Engineer: The target is an acyltransferase: MKAVLKEIWKRYKSIASELTRRWYTFKVRERASSVGKQLRVNGPSNVNSNTSLGDNVNFNGIEVRGDGELTIGDNFHSGPDVRILTRNHNYDDGDAIPYDDTYIRNPVRIGDNVWVGAGVTIIPGVEIGEAAIVQAGSTVVEDVPSGAIVGGHPAEQFSERDMKHYNQLKAKNKHY

The starting minibinder is: DDDDFFEDLLEFLVDVAEELKDKGFSEEEVVVFFLAFFLRNFEGDDDDVVDVIKVVDKFLPKLRKLFR

Backbone model:
Amino acid sequence: MKAVLKEIWKRYKSIASELTRRWYTFKVRERASSVGKQLRVNGPSNVNSNTSLGDNVNFNGIEVRGDGELTIGDNFHSGPDVRILTRNHNYDDGDAIPYDDTYIRNPVRIGDNVWVGAGVTIIPGVEIGEAAIVQAGSTVVEDVPSGAIVGGHPAEQFSERDMKHYNQLKAKNKHY
Amino acid sequence: DDDDFFEDLLEFLVDVAEELKDKGFSEEEVVVFFLAFFLRNFEGDDDDVVDVIKVVDKFLPKLRKLFR
């Protein structure tokens, strides 16, 4: 009896993480306006109905705030606890202080083959170029050039990818 | 729309049940699994507009048919 119960529990536990991943993936797929092939969502995530995702997109956990547009290209990877803001209160062109009941929406655009580390915040209107890396814990307040490695609060470029090696792998379709 | 979402959710649940059956779980074990799944997801900050009772009512007959 005790050994049978232990085996049943072990079987449930072995699939619990897979079911959770399927559930997170299902929710993102249903919420987004478009999703490419091979979406994998491994952590709690919430996107909006104006989100477009390319192929082979991998989240360990992203929360999209607001109803502004988000576009993510192919082969994107994120760590957990990433926040992407897509709108602001209208603090300068409204008719109340500190802001009125209107919003300013600025799209966020993320290119192909980008890696965003755990705990990153991205503000409205940011464009992140192809192959960029955003170090964990960063706050991205301005555009990130293609191939740049940025970090900090606010995030600033402190390095760059070896673009020769990157382009070599890209030409051979060597994507994780 | 809500009808498309319900069909997608039901398809998702049936697909998971089929995989559990293929892995050798009995009908009773699969029922217990889905009970735990629904209870766990009740506690999350889930923005689902899903009426869990309606989903369960449509899902249970499909589950029983899978194991008959």
């Amino acid at each position: 009896m005790k050994a049978v119960l232990k085996e049943i529990w072990k079987r449930y536990k072995s699939i619990a993480s897979e079911l959770t991943r399927r559930w997170y993936t299902f929710k993102v797929r249903e919420r987004a306006s478009s999703v490419g092939k091979q979406l994998r969502v491994n952590g709690p995530s919430n996107v909006n109905s104006n989100t477009s995702l390319g192929d082979n997109v991998n989240f360990n956990g992203i929360e999209v705030r607001g109803d502004g547009e988000l576009t993510i290209g192919d082969n994107f990877h994120s760590g957990p606890d990433v926040r992407i803001l897509t709108r602001n209160h209208n603090y300068d062109d409204g008719d109340a202080i500190p802001y009125d009941d209107t919003y300013i929406r600025n799209p966020v655009r993320i290119g192909d083959n980008v890696w965003v580390g755990a705990g990153v915040t991205i503000i409205p209107g940011v464009e992140i170029g192809e192959a960029a890396i955003v170090q964990a814990g960063s706050t991205v307040v301005e555009d990130v050039p293609s191939g740049a490695i940025v970090g900090g609060h606010p995030a600033e470029q402190f390095s760059e990818r070896d673009m020769k090696h990157y382009n070599q792998l890209k030409a051979k379709n060597k994507h994780y | 729309d809500d009808d498309d979402f319900f069909e997608d959710l039901l398809e998702f649940l049936v697909d998971v049940a089929e995989e559990l059956k293929d892995k050798g779980f009995s009908e009773e074990e699969v029922v217990v699994f889905f009970l735990a799944f629904f209870l766990r997801n009740f506690e999350g900050d889930d923005d689902d507009v899903v009426d869990v009772i309606k989903v369960v009512d449509k899902f249970l007959p499909k589950l029983r048919k899978l194991f008959r």

Analyst: All structures here, and all verdicts on whether binding rises, falls or holds, are computed rather than measured.

Engineer: Does changing the binder's phenylalanine 12 to tyrosine and phenylalanine 33 to tyrosine improve predicted binding?

Analyst: No, it makes predicted binding worse. Phe12 originally rests against target Arg22, Trp23 and Phe26, and Phe33 against target Tyr12 and Leu19. The variant has no reliable pose. Burying a hydroxyl may be costly, but neither substitution can be singled out.

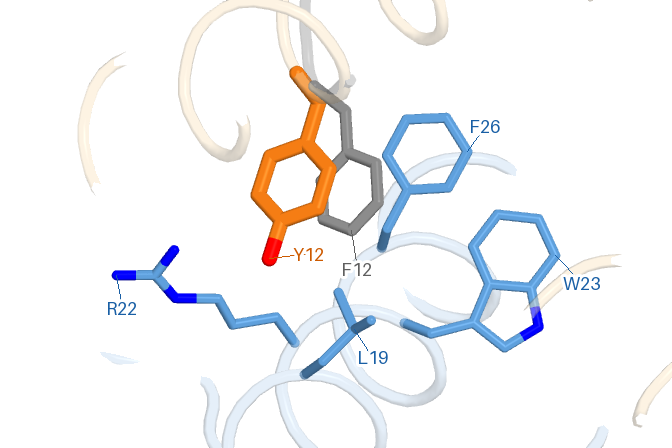
Phenylalanine 12 to tyrosine is overlaid on the earlier pose near target Arg22, Trp23 and Phe26, with the old side chain gray, the new one orange and target residues blue. The close-ups each come from a single predicted structure, whose polar contacts are dashed; some don't hold up in repeat predictions, and the text doesn't count them.

Engineer: True or false: leucine 9 to valine would boost the binder's modelled affinity.

Analyst: False; modelled affinity goes down. Leu9, in helix 1, touches target Trp23 and Phe26, and with valine the binder's placement becomes uncertain. Valine is shorter and less suited to helices, and either could matter.

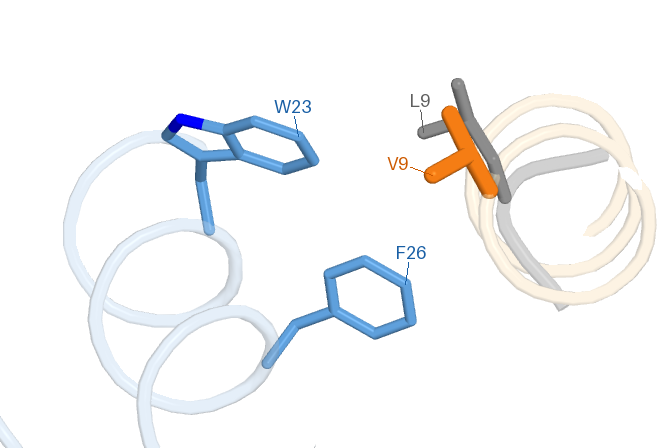
Leucine 9 to valine is shown beside target Trp23 and Phe26.

Engineer: If you tried leucine 20 to tyrosine with phenylalanine 25 to valine, what would you anticipate?

Analyst: A predicted decline, so the starting design remains the current lead. Binder Leu20 and the loop residue Phe25 both meet target Ile15, and Phe25 also reaches target Arg11 and Tyr12. No dependable pose emerges; enlarging one side chain while shrinking the other may spoil that fit.

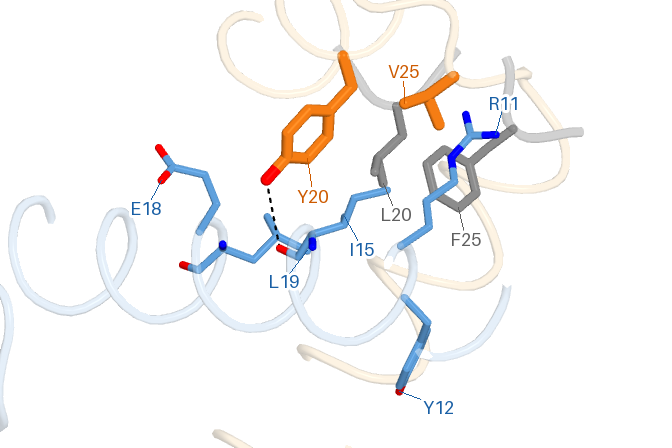
Leucine 20 to tyrosine and phenylalanine 25 to valine appear near target Arg11, Tyr12 and Ile15.

Engineer: Should phenylalanine 5 to tyrosine with aspartate 8 to arginine be considered a predicted gain-of-binding variant?

Analyst: Yes, it gains predicted binding and becomes the current lead. In helix 1, Tyr5 keeps the old ring's contacts with target Phe26 and Glu30. Asp8 puts a negative charge beside that glutamate, whereas Arg8 forms a salt bridge with it, though it no longer touches Phe26. Target Tyr12 also trades binder Phe25 for Ala36. Turning repulsion into attraction is a plausible cause, but the substitutions come together.

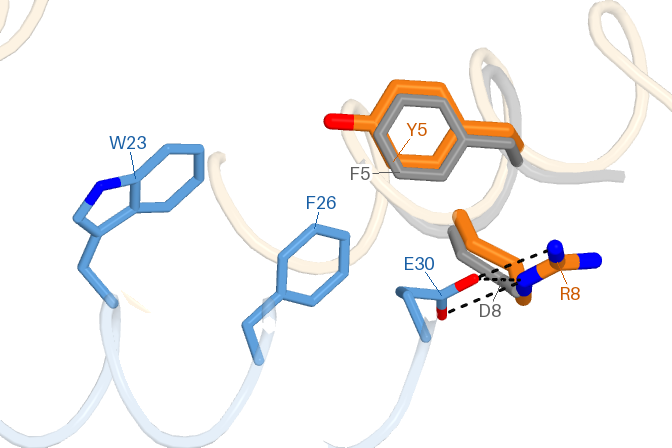
Phenylalanine 5 to tyrosine and aspartate 8 to arginine are shown with target Trp23, Phe26 and Glu30.

Engineer: What happens to predicted binding if we go with phenylalanine 33 to histidine?

Analyst: It is expected to weaken. In the current lead, Phe33 on helix 2 lies against target Tyr12 and Ile15. Histidine keeps both contacts, though binder Ala36 loses Tyr12. This patch probably prefers a less polar partner.

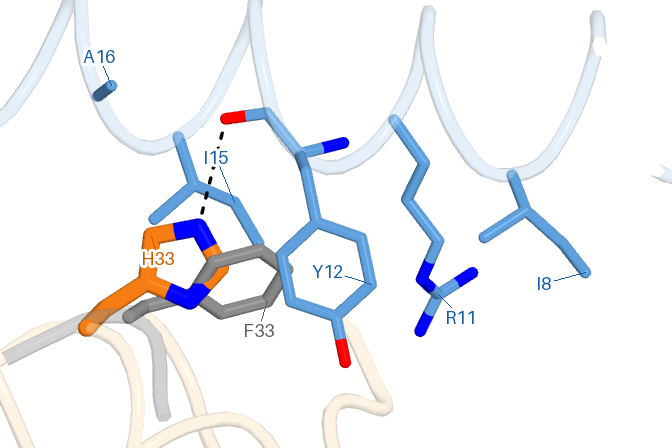
Phenylalanine 33 to histidine is shown near target Tyr12 and Ile15.

Engineer: Does arginine 8 to histidine with phenylalanine 42 to tyrosine improve computed binding?

Analyst: No, the prediction is roughly neutral, and neither is kept. His8 replaces the salt bridge to target Glu30 with a hydrogen bond and adds contact with target Phe26. Binder loop residue 42 loses its steady contact with target Trp23. These changes may offset each other.

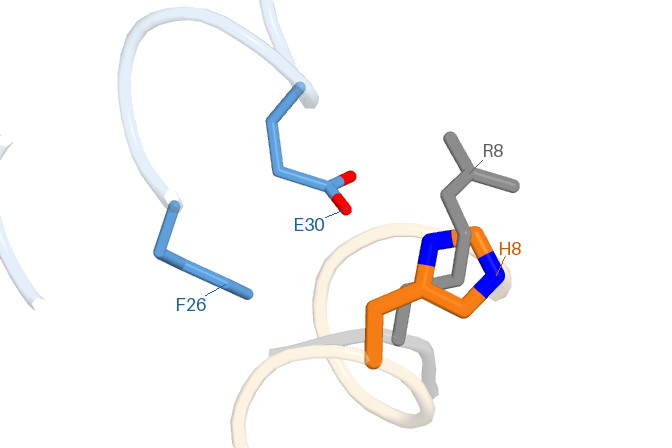
Arginine 8 to histidine appears beside target Phe26 and Glu30.

Engineer: True or false: lysine 23 to glutamine would raise the binder's predicted affinity.

Analyst: False; predicted affinity stays level, so lysine stays. At the end of helix 1, Lys23 only grazes target Arg11, Ile15 and Glu18. Glutamine settles against Ile15 and makes a backbone hydrogen bond to Arg11, but the pose shifts, with gains and losses elsewhere that may cancel any benefit.

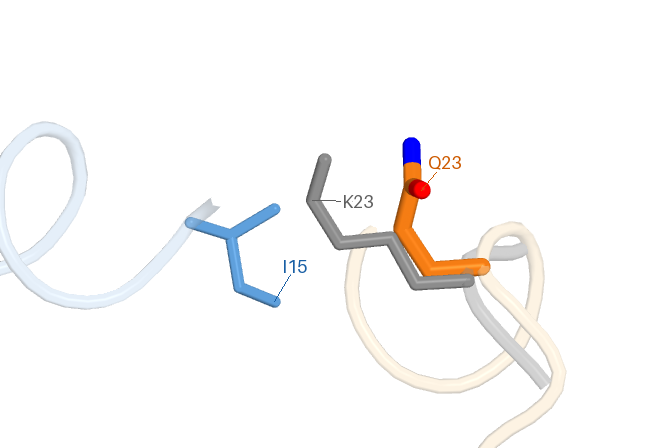
Lysine 23 to glutamine is shown near target Ile15, with the old binder overlaid on the new pose.

Engineer: What would you anticipate from leucine 9 to phenylalanine plus glutamate 29 to tryptophan?

Analyst: A decline in modelled binding. Binder Leu9 fits against target Trp23 and Phe26, while Glu29 in helix 2 forms a salt bridge with target Arg11. The variant cannot be placed with confidence. Both replacements are bulkier, so crowding at either site is possible.

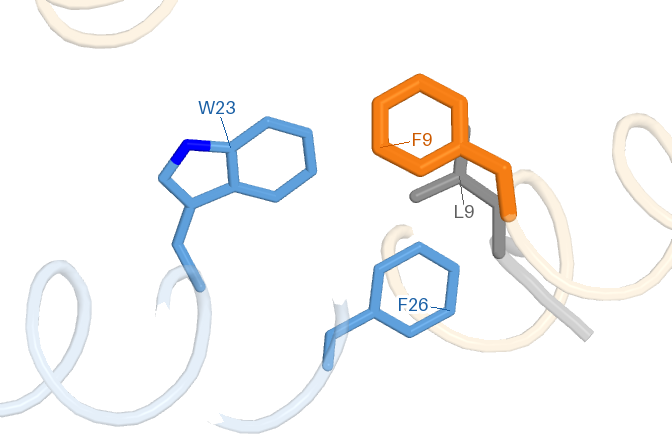
Leucine 9 to phenylalanine is drawn with target Trp23 and Phe26.

Engineer: Should phenylalanine 12 to tyrosine on its own count as a predicted gain?

Analyst: No, it loses predicted binding by a large margin. Binder Phe12 nestles among target Arg22, Trp23 and Phe26, and one added hydroxyl leaves no trustworthy pose. The site probably lacks the room or the hydrogen-bond partner for that group.

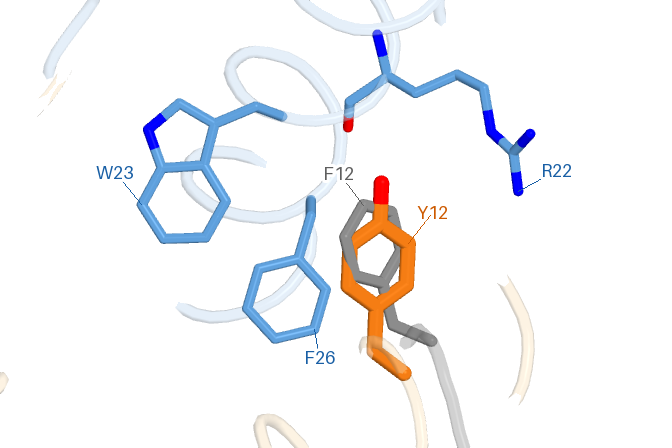
Phenylalanine 12 to tyrosine is shown among target Arg22, Trp23 and Phe26.

Engineer: What happens to modelled binding with glutamate 29 to phenylalanine?

Analyst: Nothing really; the prediction is roughly unchanged, and Glu29 stays. The salt bridge with target Arg11 gives way to ring contact with target Tyr12, while binder Lys23 gains a backbone hydrogen bond to Arg11. It looks like an even trade.

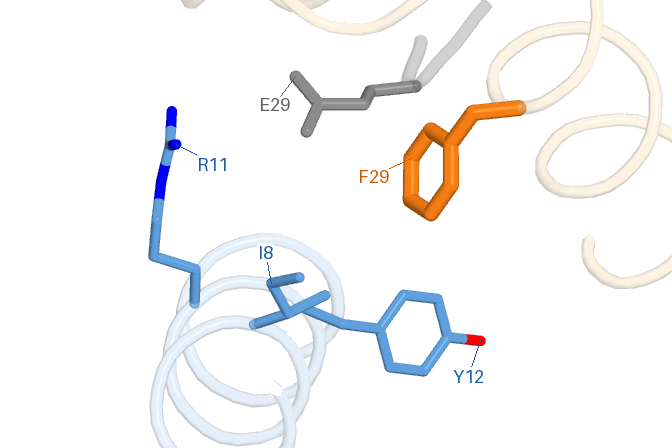
Glutamate 29 to phenylalanine appears near target Ile8, Arg11 and Tyr12.

Engineer: Does glutamate 19 to glutamine improve predicted binding?

Analyst: No, it is predicted to be about neutral and is not kept. Glu19 in helix 1 forms a salt bridge with target Arg22 but sits near the like charge of target Glu18. Glutamine hydrogen-bonds to both, apparently giving up an attraction and a repulsion together.

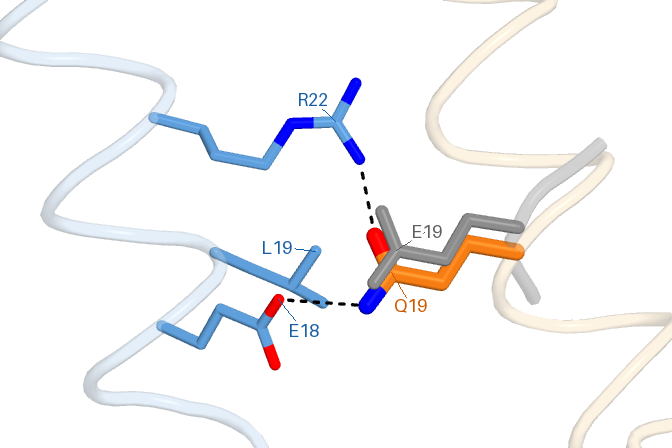
Glutamate 19 to glutamine is shown with target Glu18, Leu19 and Arg22.

Engineer: True or false: asparagine 41 to methionine would boost computed affinity.

Analyst: False; computed affinity stays level, and the current lead stands. Either side chain leans on target Trp23 from helix 2. The more hydrophobic methionine finds no new partner, and binder Leu9 loses its contact with that tryptophan.

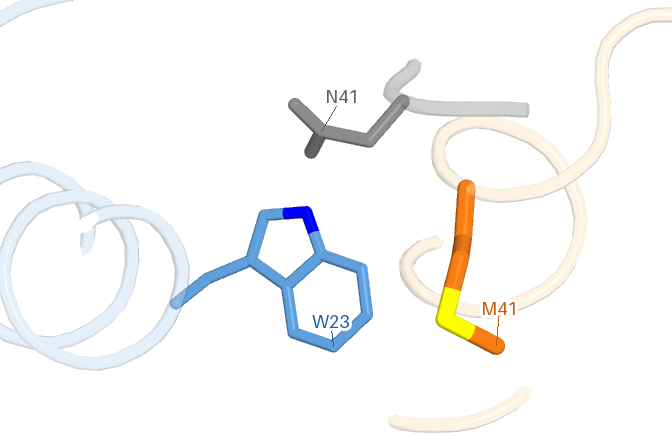
Asparagine 41 to methionine is drawn beside target Trp23.

Engineer: If you tried asparagine 41 to aspartate, what would you expect?

Analyst: Essentially no change in predicted binding, so Asn41 stays. Aspartate still touches target Trp23, and adds a hydrogen bond to it and a salt bridge with target Lys27. Binder Phe37 and Phe38 gain contacts too. The contacts don't explain the flat result.

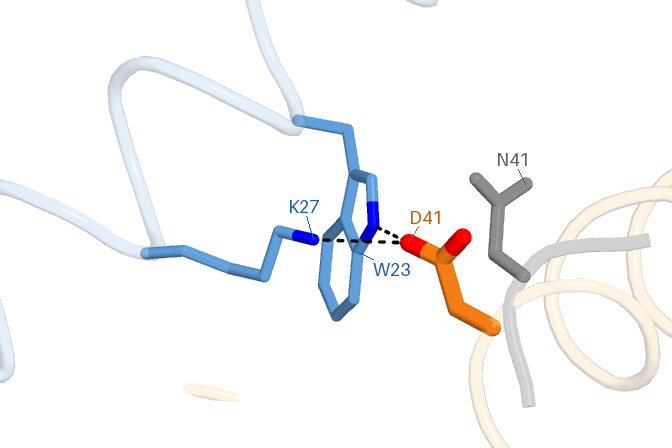
Asparagine 41 to aspartate appears with target Trp23 and Lys27.

Engineer: Should tyrosine 5 to lysine be considered a gain-of-binding variant in the predictions?

Analyst: No, predicted binding is about the same, and Tyr5 stays. Its ring lies against target Phe26 and Glu30, whereas lysine only brushes Glu30. That suggests the ring contributes little here.

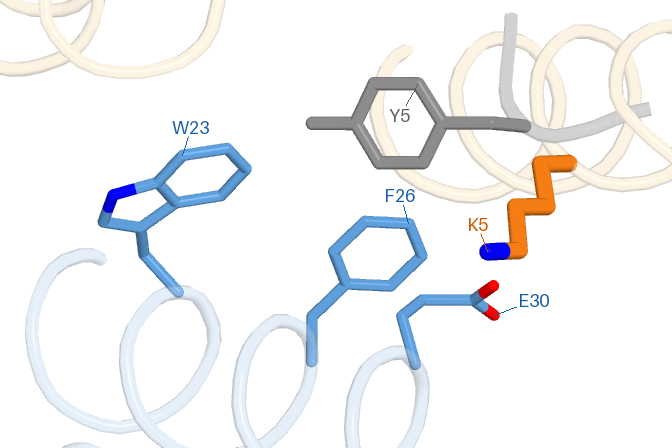
Tyrosine 5 to lysine is shown near target Trp23, Phe26 and Glu30.

Engineer: What happens if we go with phenylalanine 12 to alanine and phenylalanine 25 to tyrosine?

Analyst: Predicted binding gets much weaker, with no reliable pose. Alanine removes the ring that meets target Arg22, Trp23 and Phe26, while tyrosine adds a hydroxyl to the ring beside target Arg11 and Ile15. Losing binder Phe12 is a reasonable suspect given its sensitivity, but this variant doesn't isolate it.

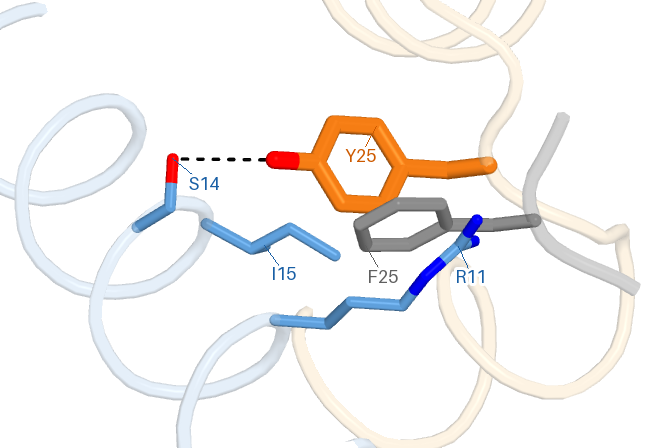
Phenylalanine 25 to tyrosine is drawn with target Arg11, Ser14 and Ile15.

Engineer: Does phenylalanine 33 to isoleucine improve modelled binding?

Analyst: Yes, modelled binding improves, and this becomes the current lead. Isoleucine keeps the contacts with target Tyr12 and Ile15, and Asp48 in binder helix 3 gains a salt bridge with target Lys27. Since histidine fares worse here, a side chain that is both compact and nonpolar may seat the binder better.

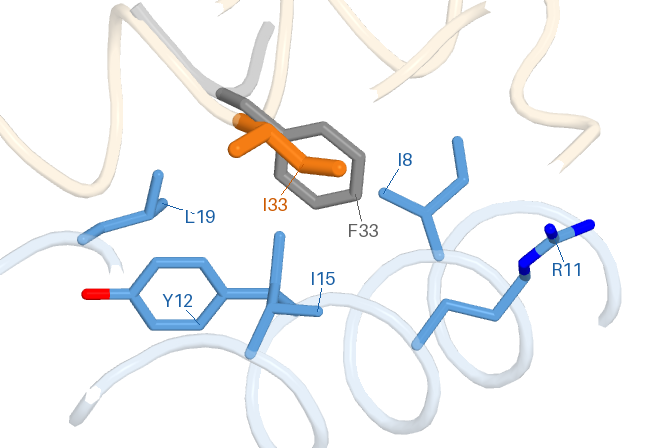
Phenylalanine 33 to isoleucine appears near target Tyr12, Ile15 and Leu19.

Engineer: True or false: arginine 8 to tyrosine with glycine 24 to glutamine would boost predicted affinity.

Analyst: False; predicted affinity falls sharply. Tyr8 touches target Trp23, Phe26 and Glu30 and hydrogen-bonds to the Glu30 backbone, but the salt bridge is gone. Binder Gly24 skims target Arg11, while glutamine makes no lasting contact. Binder Phe42 also loses target Trp23, and Asp48 its bridge to target Lys27. Lost charge pairs or a loop that needs glycine's flexibility could be responsible.

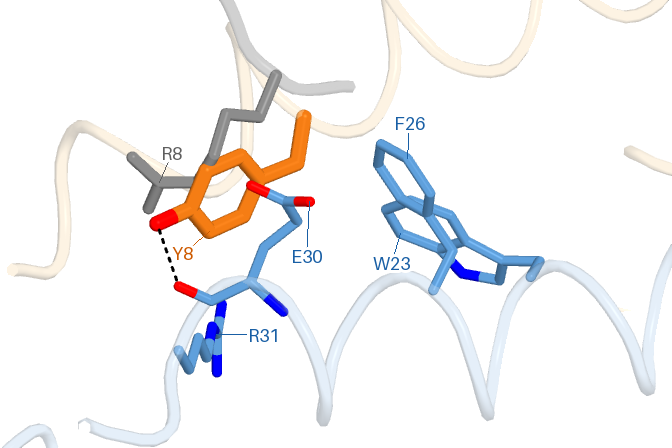
Arginine 8 to tyrosine is shown near target Trp23, Phe26 and Glu30, with the old binder overlaid on the new pose.

Engineer: What outcome would you anticipate for phenylalanine 42 to serine?

Analyst: An improvement in predicted binding, and it is carried forward. Phe42 touches target Trp23, while serine has no steady target contact. However, binder Asp48 now hydrogen-bonds to Trp23, so removing the bulky ring may let that interaction form.

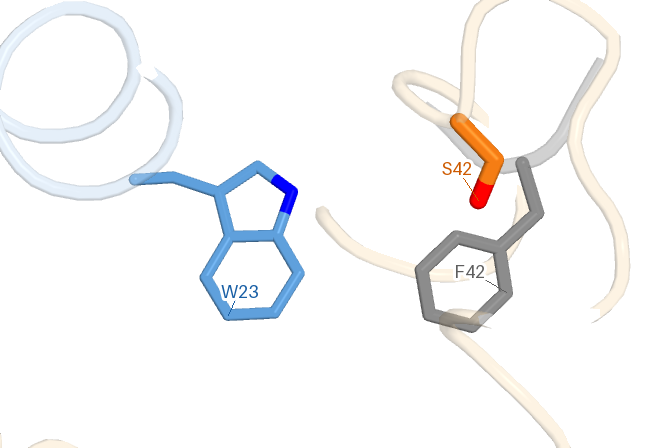
Phenylalanine 42 to serine is drawn near target Trp23.

Engineer: Which design is best overall?

Analyst: It combines phenylalanine 5 to tyrosine, aspartate 8 to arginine, phenylalanine 33 to isoleucine and phenylalanine 42 to serine. It is predicted to bind far better than the start, with a confidently modelled interface.

Its sequence is: DDDDYFERLLEFLVDVAEELKDKGFSEEEVVVIFLAFFLRNSEGDDDDVVDVIKVVDKFLPKLRKLFR

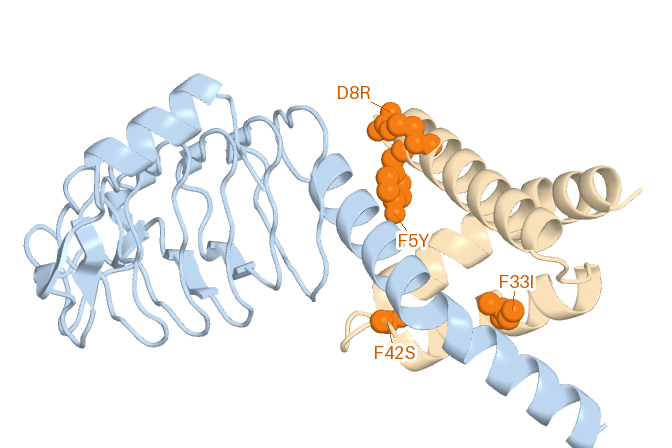
The whole final complex shows the target in pale blue and the binder in pale orange, with side chains that differ from the start as orange spheres.

Engineer: What does this target want from a binder?

Analyst: The predictions favor closely fitted hydrophobic side chains with complementary charges around them. Binder Leu9 and Phe12 cover target Trp23 and Phe26, with binder Phe37 and Phe38 also against Trp23. Binder Leu20 and Phe25 cover target Ile15, and a compact, nonpolar Ile33 meets target Tyr12.

Among the polar contacts, the favored design pairs binder Arg8 with target Glu30, and binder Asp48 with target Lys27 and Trp23, apparently helped by a small residue at 42. Binder positions 5, 19, 23, 29 and 41 tolerate the single substitutions tried, so an extra contact need not bring a predicted gain.

The predictions argue against tyrosine at binder position 12, valine at 9 and histidine at 33. Less directly, because those substitutions come in pairs, they discourage a negative charge at 8, reshaping 20 and 25 together, and combining tyrosine at 8 with glutamine at 24.